Side-chain replacements in a minibinder against AaxB

The target is the pyruvoyl-dependent arginine decarboxylase AaxB from Actinomycetes.

Target sequence: MDSAPLLDLGDDAASAAPPVGPRITVRTGSGTGRTRLSAFDAALRAAGVADLNLVTLSSVVPPGSTVVESHEPLAHTHGDRLWCVLASAGAEQHGEVVWAGLGWARETRGGAGVFVEHHSGSEEALRTQIALSLEDLCASRGWTAVESHTVVASAECVSDPVCALAVAAYEVQGWGTGG

Starting minibinder sequence: SGFLDAMSELERSRLFLQLHEQAEEKYERDGDSSAFRAFEKNFFEAYVRGDYDAAYELYLDYMQ

Co-folded model of the target and the binder:
């Protein structure tokens, strides 16, 4: 039998069958806690992913993906797997500031893309690292016409540990339901 | 220096990403967060303004 589920023919006949990719939502979070772990947990809660087991991907954006900045809720059961790309950084010294961010670039004709994840002590350094890394990865692929984006989060330590993070959430997968 | 200016933009960016990565590895061994954060801020600020010699000297000083 061959009844592959149709993606719901919302597409008209234009190129009709681009590869189906995930809806990737990029979200940020920051938080504080009495320990490094609890600060990380708080930052994950702010990003809406704290009850998911994060399974990190290397960085590739499938053609046909939708990539949007959004804190829309992810439907899940506690403990489900979240396939994602994660940038995170923590600080625990008074006055220390951390920045974490994701950048991504998509080739305008093929729709394929990459994420890069970095952290730094300043916004300018972080954005520079992201820009240079995206340039490198795109050049290695021969991509000359790309569209790129960046999200960043920061946290300043006053007394308790803090964490800043950015998450590109690809797909939620339950245990045993995929097969 | 003259060799830093003679590199293509892409070659130069790759080199300076490598230098930063090496400094970050040192930081992971040393644990001195404030020194590393100060270095990386000044390093990328110098890079962005095109003062590649200054950025390289900052790297050499940090790695001592």
């Amino acid at each position: 039998m061959d009844s592959a589920p149709l993606l719901d023919l919302g597409d008209d006949a234009a190129s009709a069958a681009p590869p189906v990719g995930p809806r990737i939502t990029v979200r940020t979070g920051s938080g504080t806690g009495r320990t490094r772990l609890s600060a990380f947990d708080a930052a994950l809660r702010a990003a809406g992913v704290a009850d998911l087991n994060l399974v990190t991907l290397s960085s590739v954006v499938p053609p046909g993906s939708t990539v949007v900045e959004s804190h829309e809720p992810l439907a899940h059961t506690h403990g489900d797997r979240l396939w994602c790309v994660l940038a995170s950084a923590g600080a625990e010294q008074h006055g220390e500031v951390v920045w974490a961010g994701l950048g991504w670039a998509r080739e305008t004709r093929g729709g394929a893309g990459v994420f890069v994840e970095h952290h730094s002590g300043s916004e300018e350094a972080l954005r520079t690292q992201i820009a240079l890394s995206l340039e490198d990865l795109c050049a290695s692929r021969g991509w000359t016409a790309v569209e790129s984006h960046t999200v960043v989060a920061s946290a300043e330590c006053v007394s308790d540990p803090v964490c800043a993070l950015a998450v590109a959430a690809y797909e939620v997968q339950g245990w045993g339901t995929g097969g | 220096s003259g060799f830093l200016d003679a590199m293509s933009e892409l070659e130069r960016s790759r080199l300076f990403l490598q230098l930063h990565e090496q400094a970050e590895e040192k930081y992971e061994r040393d644990g001195d967060s404030s020194a590393f954060r100060a270095f990386e801020k000044n390093f990328f600020e110098a890079y962005v303004r095109g003062d590649y010699d200054a950025a390289y000297e900052l790297y050499l000083d940090y790695m001592q």

All structures and effects on binding described here are computed predictions, not measurements.

In round 1, the double replacement R14K/E40S is computed to be strongly unfavorable. In the starting binder, Arg14 lies against target Asp136, forms a salt bridge with it and hydrogen bonds to target Ser140. Binder Glu40 hydrogen bonds to target Ser120 and the backbone of Gly121. The variant cannot be placed reliably on the target, and the loss cannot be divided between the two replacements. The starting design remains the incumbent, the best so far.

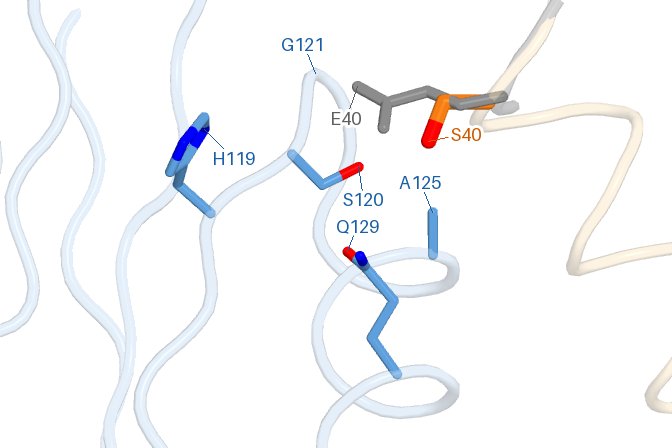
E40S is shown with the old side chain in gray, the new one in orange and target residues, including Ser120 and Gly121, in blue. Throughout, dashed lines are the polar contacts of just the one model drawn; the text counts only contacts that most of the models share.

In round 2, L17M is expected to give a stronger binder. Leu17, on the binder's second helix, touches target Leu132. Methionine keeps that contact and also reaches target Gln129, which gains a hydrogen bond from binder Glu40. The longer, more flexible side chain probably follows the surface of the target helix better. The L17M design becomes the incumbent.

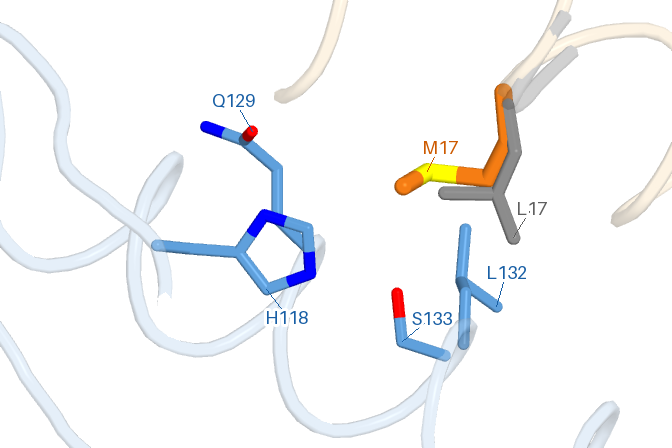
L17M is shown with target His118, Gln129, Leu132 and Ser133.

Round 3 tests E9R/E40S, which is computed to be highly unfavorable. Binder Glu9 sits near the like charge of target Glu135, so arginine might seem helpful there. Serine at binder position 40, however, is probably too short to link target Ser120, Gly121 and Gln129 as glutamate does. No dependable complex is predicted, and neither replacement is isolated, so this explanation is tentative.

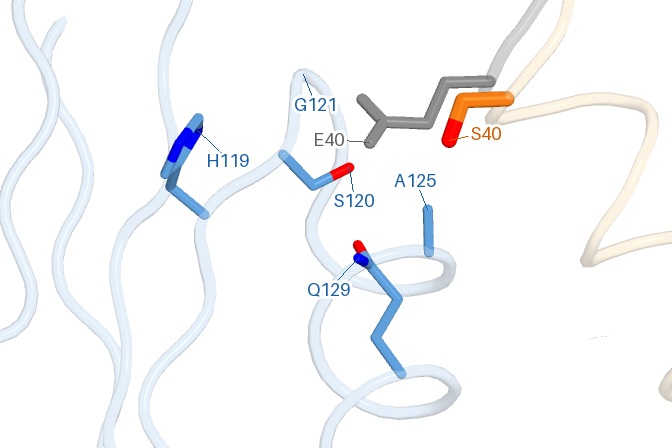
E40S is shown beside target Ser120, Gly121, Ala125 and Gln129.

The F44Y variant of round 4 is expected to be a much weaker binder. Phe44, on the binder's third helix, rests against target Ala125, Thr128 and Gln129. Tyrosine adds only a hydroxyl, yet the variant has no well-defined binding position. The site may lack either room for that group or a partner to compensate for its burial.

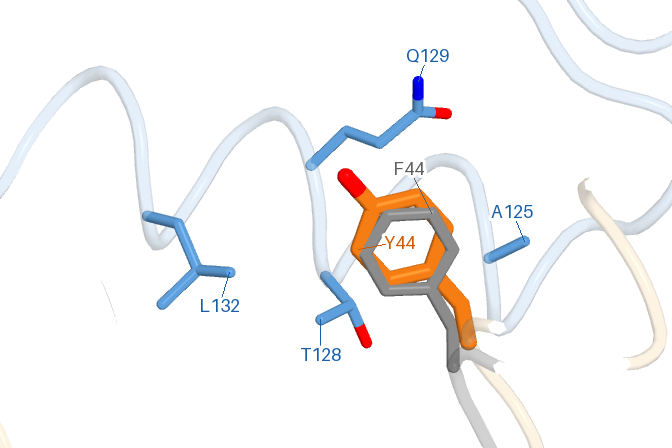
F44Y is shown with target Ala125, Thr128, Gln129 and Leu132.

In round 5, Y47I is computed to be very unfavorable. Binder Tyr47 lies against target Leu132, whereas the isoleucine variant yields no trustworthy arrangement of the two chains. Isoleucine is hydrophobic, but its short, branched side chain probably cannot cover the leucine as the aromatic ring does.

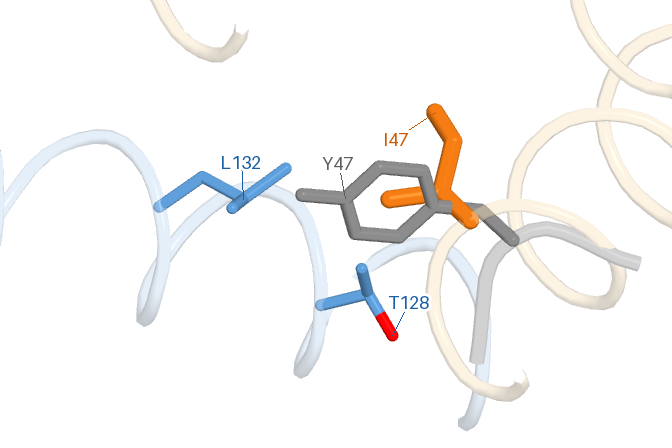
Y47I is shown next to target Thr128 and Leu132.

Round 6 introduces E24S, and the result is expected to be a weaker binder. Binder Glu24 only grazes target His119, and serine makes no lasting contact. Binder Glu9 also ceases to lie near target Glu135, which should if anything relieve repulsion. These small changes do not readily explain the outcome.

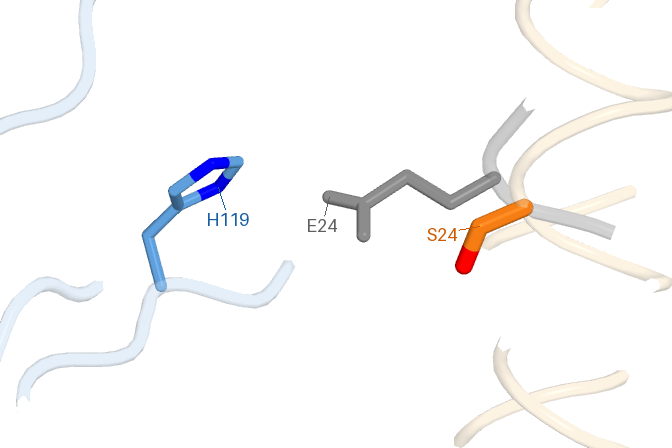
E24S is shown near target His119.

In round 7, R14Y is computed to be strongly unfavorable. The incumbent's Arg14 presses against target Asp136 and pairs with its charge. Tyrosine offers bulk but cannot form the salt bridge, and the variant finds no convincing fit. This acidic spot appears to call for a positive partner.

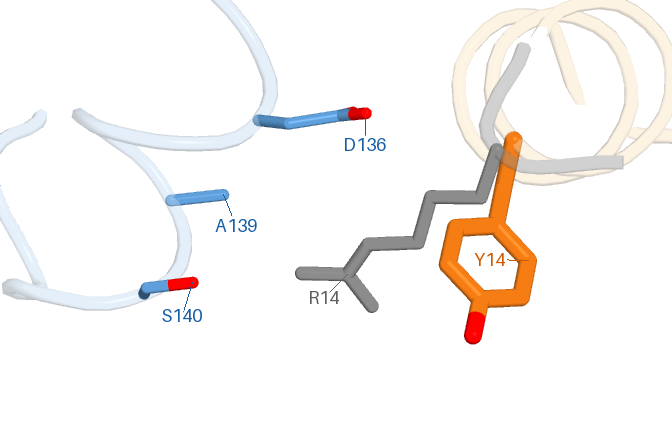
R14Y is shown with target Asp136, Ala139 and Ser140.

With R37N in round 8, the design is expected to be a much stronger binder. Binder Arg37 lies across target Ser120 and Gly121, while asparagine merely brushes Gly121. Elsewhere, binder His20 gains contact with target Gln129, and binder Glu40 loses its hydrogen bond to the Gly121 backbone. Removing a bulky side chain may let the binder settle better against the target helix, despite less contact locally. The incumbent now carries L17M/R37N.

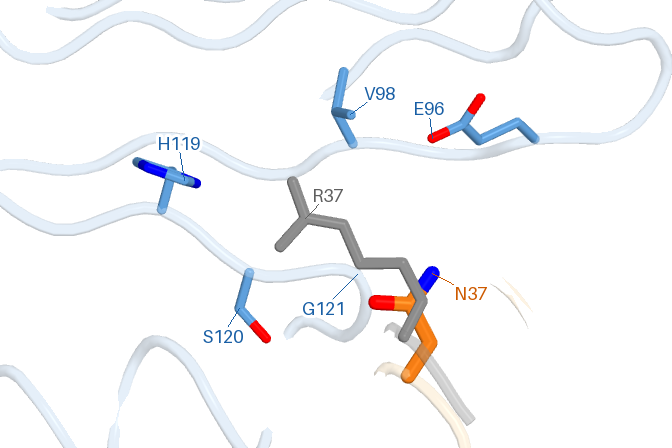
R37N is shown with target Glu96, Val98, His119, Ser120 and Gly121.

Round 9 tests Y47M, which is computed to be highly unfavorable. It removes the binder ring that meets target Leu132, and the complex can no longer be modelled with confidence. Since flexible methionine fares badly just as branched isoleucine does, the position seems to need something particular to tyrosine, most plausibly its broad, flat ring.

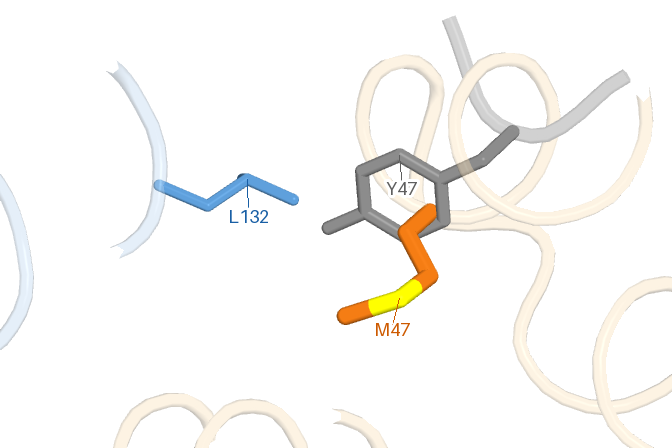
Y47M is shown beside target Leu132.

In round 10, M17L/K41R is expected to make a much weaker binder. Back at binder position 17, leucine keeps target Leu132 but loses Gln129. Binder Lys41 lightly touches target Ser122 and Glu124, and arginine skims only Ser122, while binder Glu40 gains packing against target Ser120. The loss agrees with the earlier preference for methionine, although K41R may share the responsibility.

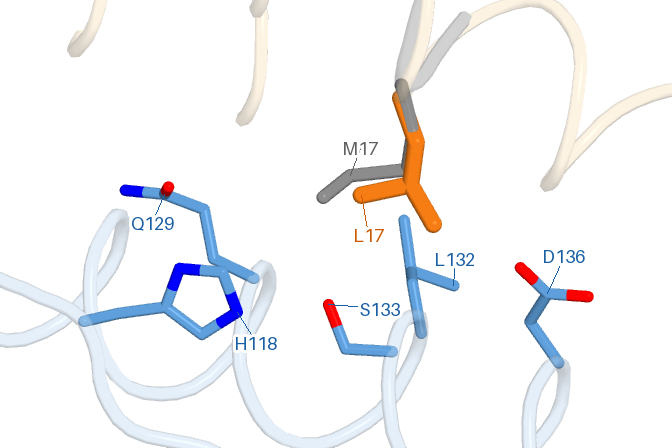
M17L is shown with target residues including Gln129, Leu132 and Asp136.

The pair S33T/E45S in round 11 is computed to be favorable. Binder Ser33 makes only glancing contact with target Gln93 and Glu96, whereas threonine, with its extra methyl group, sits against Glu96. Binder Glu45 places a negative charge near target Glu124, and serine removes that charge while leaving a faint contact. Better packing, less repulsion or both could account for the gain. Both replacements join L17M/R37N in the incumbent.

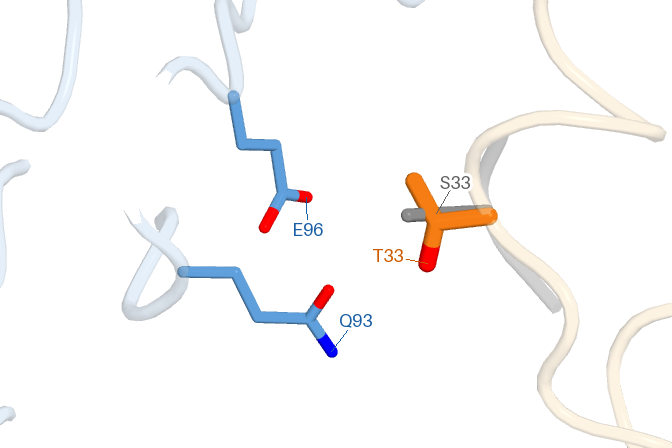
S33T is shown next to target Gln93 and Glu96.

In round 12, S34K is computed to be essentially neutral. Neither serine nor lysine at binder position 34 makes a persistent contact with the target, which probably explains why the added length and charge matter so little. The replacement is not carried forward.

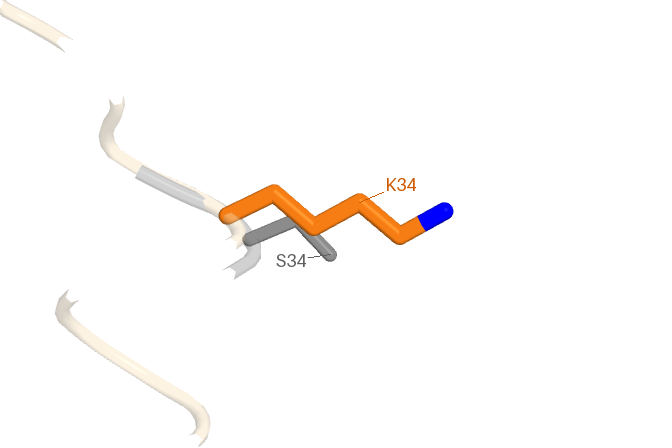
S34K is shown with no target residue close enough to be drawn.

The E40L variant of round 13 is expected to be a far weaker binder. The incumbent's Glu40 hydrogen bonds to target Ser120 and Gln129 and rests on Ala125. Leucine cannot make those hydrogen bonds, and no reliable binding mode emerges. This single replacement points to a need for polar reach here, consistent with the two earlier variants containing the much shorter serine.

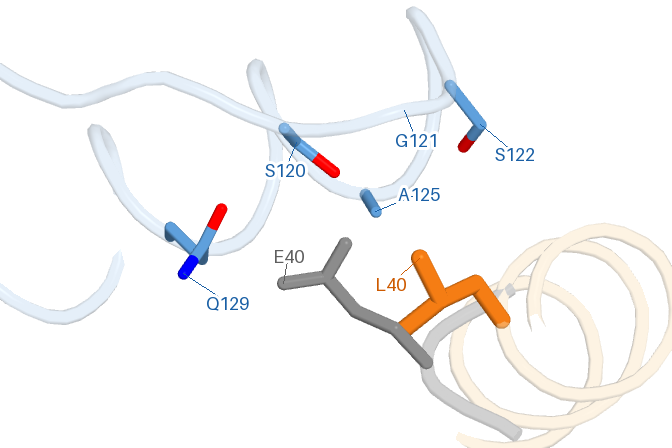
E40L is shown with target Ser120, Gly121, Ser122, Ala125 and Gln129.

In round 14, M17S is computed to be very unfavorable. Binder Met17 spans target Gln129 and Leu132, and with serine the binder's placement becomes uncertain. A small polar group probably leaves this surface uncovered. Taken with leucine, the result suggests that both nonpolar bulk and reach matter at this position.

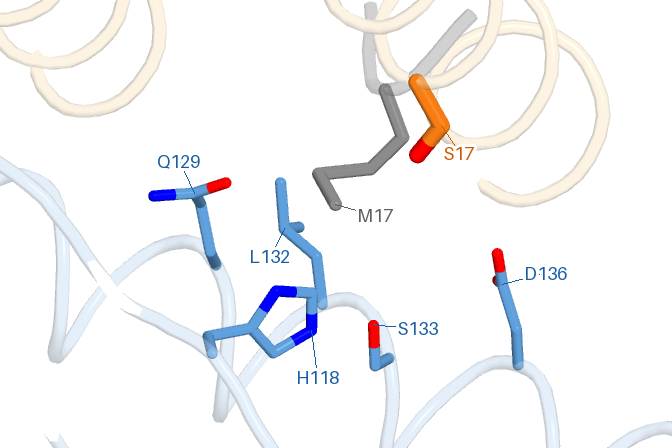
M17S is shown among target His118, Gln129, Leu132, Ser133 and Asp136.

Round 15 introduces H20L, which is expected to give a weaker binder. Histidine and leucine at binder position 20 both lie against target Gln129, and binder Glu40 even gains packing on target Ser120. The contacts therefore do not explain the loss, though a polar ring may be a better neighbor for the glutamine amide.

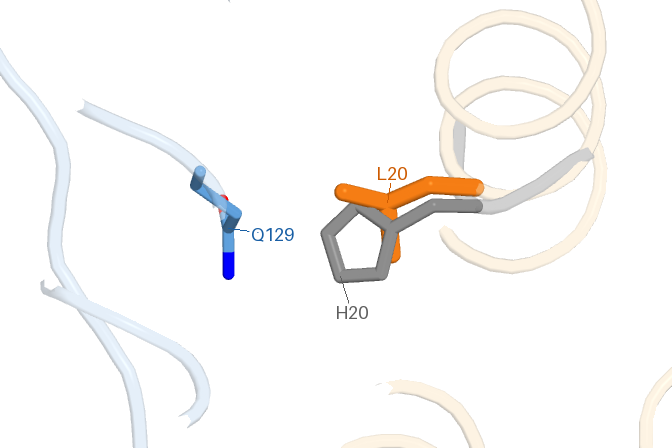
H20L is shown beside target Gln129.

In round 16, N37A is computed to be unfavorable. Alanine gives up the light touch of binder Asn37 on target Gly121. Binder Glu40 regains its hydrogen bond to the Gly121 backbone but leaves target Ala125, and binder His20 loses target Gln129. This partly reverses the shifts seen with R37N, so smallness alone seems insufficient: a medium-sized polar residue may seat the binder better than either arginine or alanine.

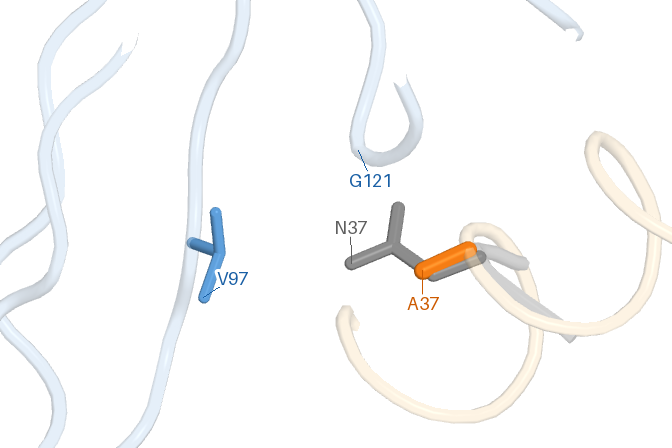
N37A is shown near target Val97 and Gly121.

With F44V in round 17, the design is expected to be a much weaker binder. Binder Phe44 covers target Ala125, Thr128 and Gln129, a patch that valine is probably too small to span, and the variant has no credible docked position. Valine is also a poor helix former. Together with F44Y, this suggests a site closely matched to phenylalanine, and the incumbent stands.

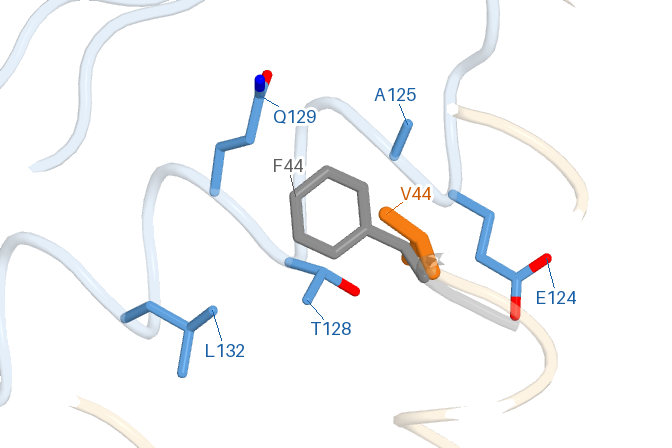
F44V is shown with target Glu124, Ala125, Thr128, Gln129 and Leu132.

The best design of the series carries L17M/S33T/R37N/E45S and is expected to be a much stronger binder than the starting design.

Final sequence: SGFLDAMSELERSRLFMQLHEQAEEKYERDGDTSAFNAFEKNFFSAYVRGDYDAAYELYLDYMQ

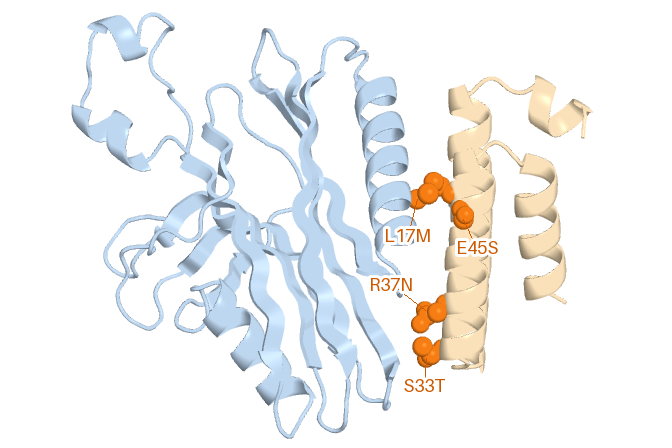
The final complex is shown with the target in pale blue, the binder in pale orange and the side chains that differ from the start as orange spheres.

The predictions favor a binder that covers the target helix from Ala125 to Ser140 with close-fitting nonpolar groups and well-placed polar anchors. For packing, they favor phenylalanine at binder position 44 against target Ala125, Thr128 and Gln129, tyrosine at 47 against target Leu132, and methionine at 17 across target Gln129 and Leu132. The anchors are binder Arg14, paired with target Asp136, and binder Glu40, hydrogen bonded to target Ser120 and Gln129. Binder Leu10 and Val48 add packing, but no alternatives are tested there.

Around this core, the predictions favor histidine at binder position 20, glutamate at 24 and asparagine at 37. They also favor Thr33 and Ser45, tested only together, beside the target's acidic Glu96 and Glu124, while binder position 34 tolerates lysine. They argue against arginine or alanine at 37, shorter side chains at 17, an added hydroxyl at 44, aliphatic substitutes for the rings at 44 and 47, and giving up either polar anchor.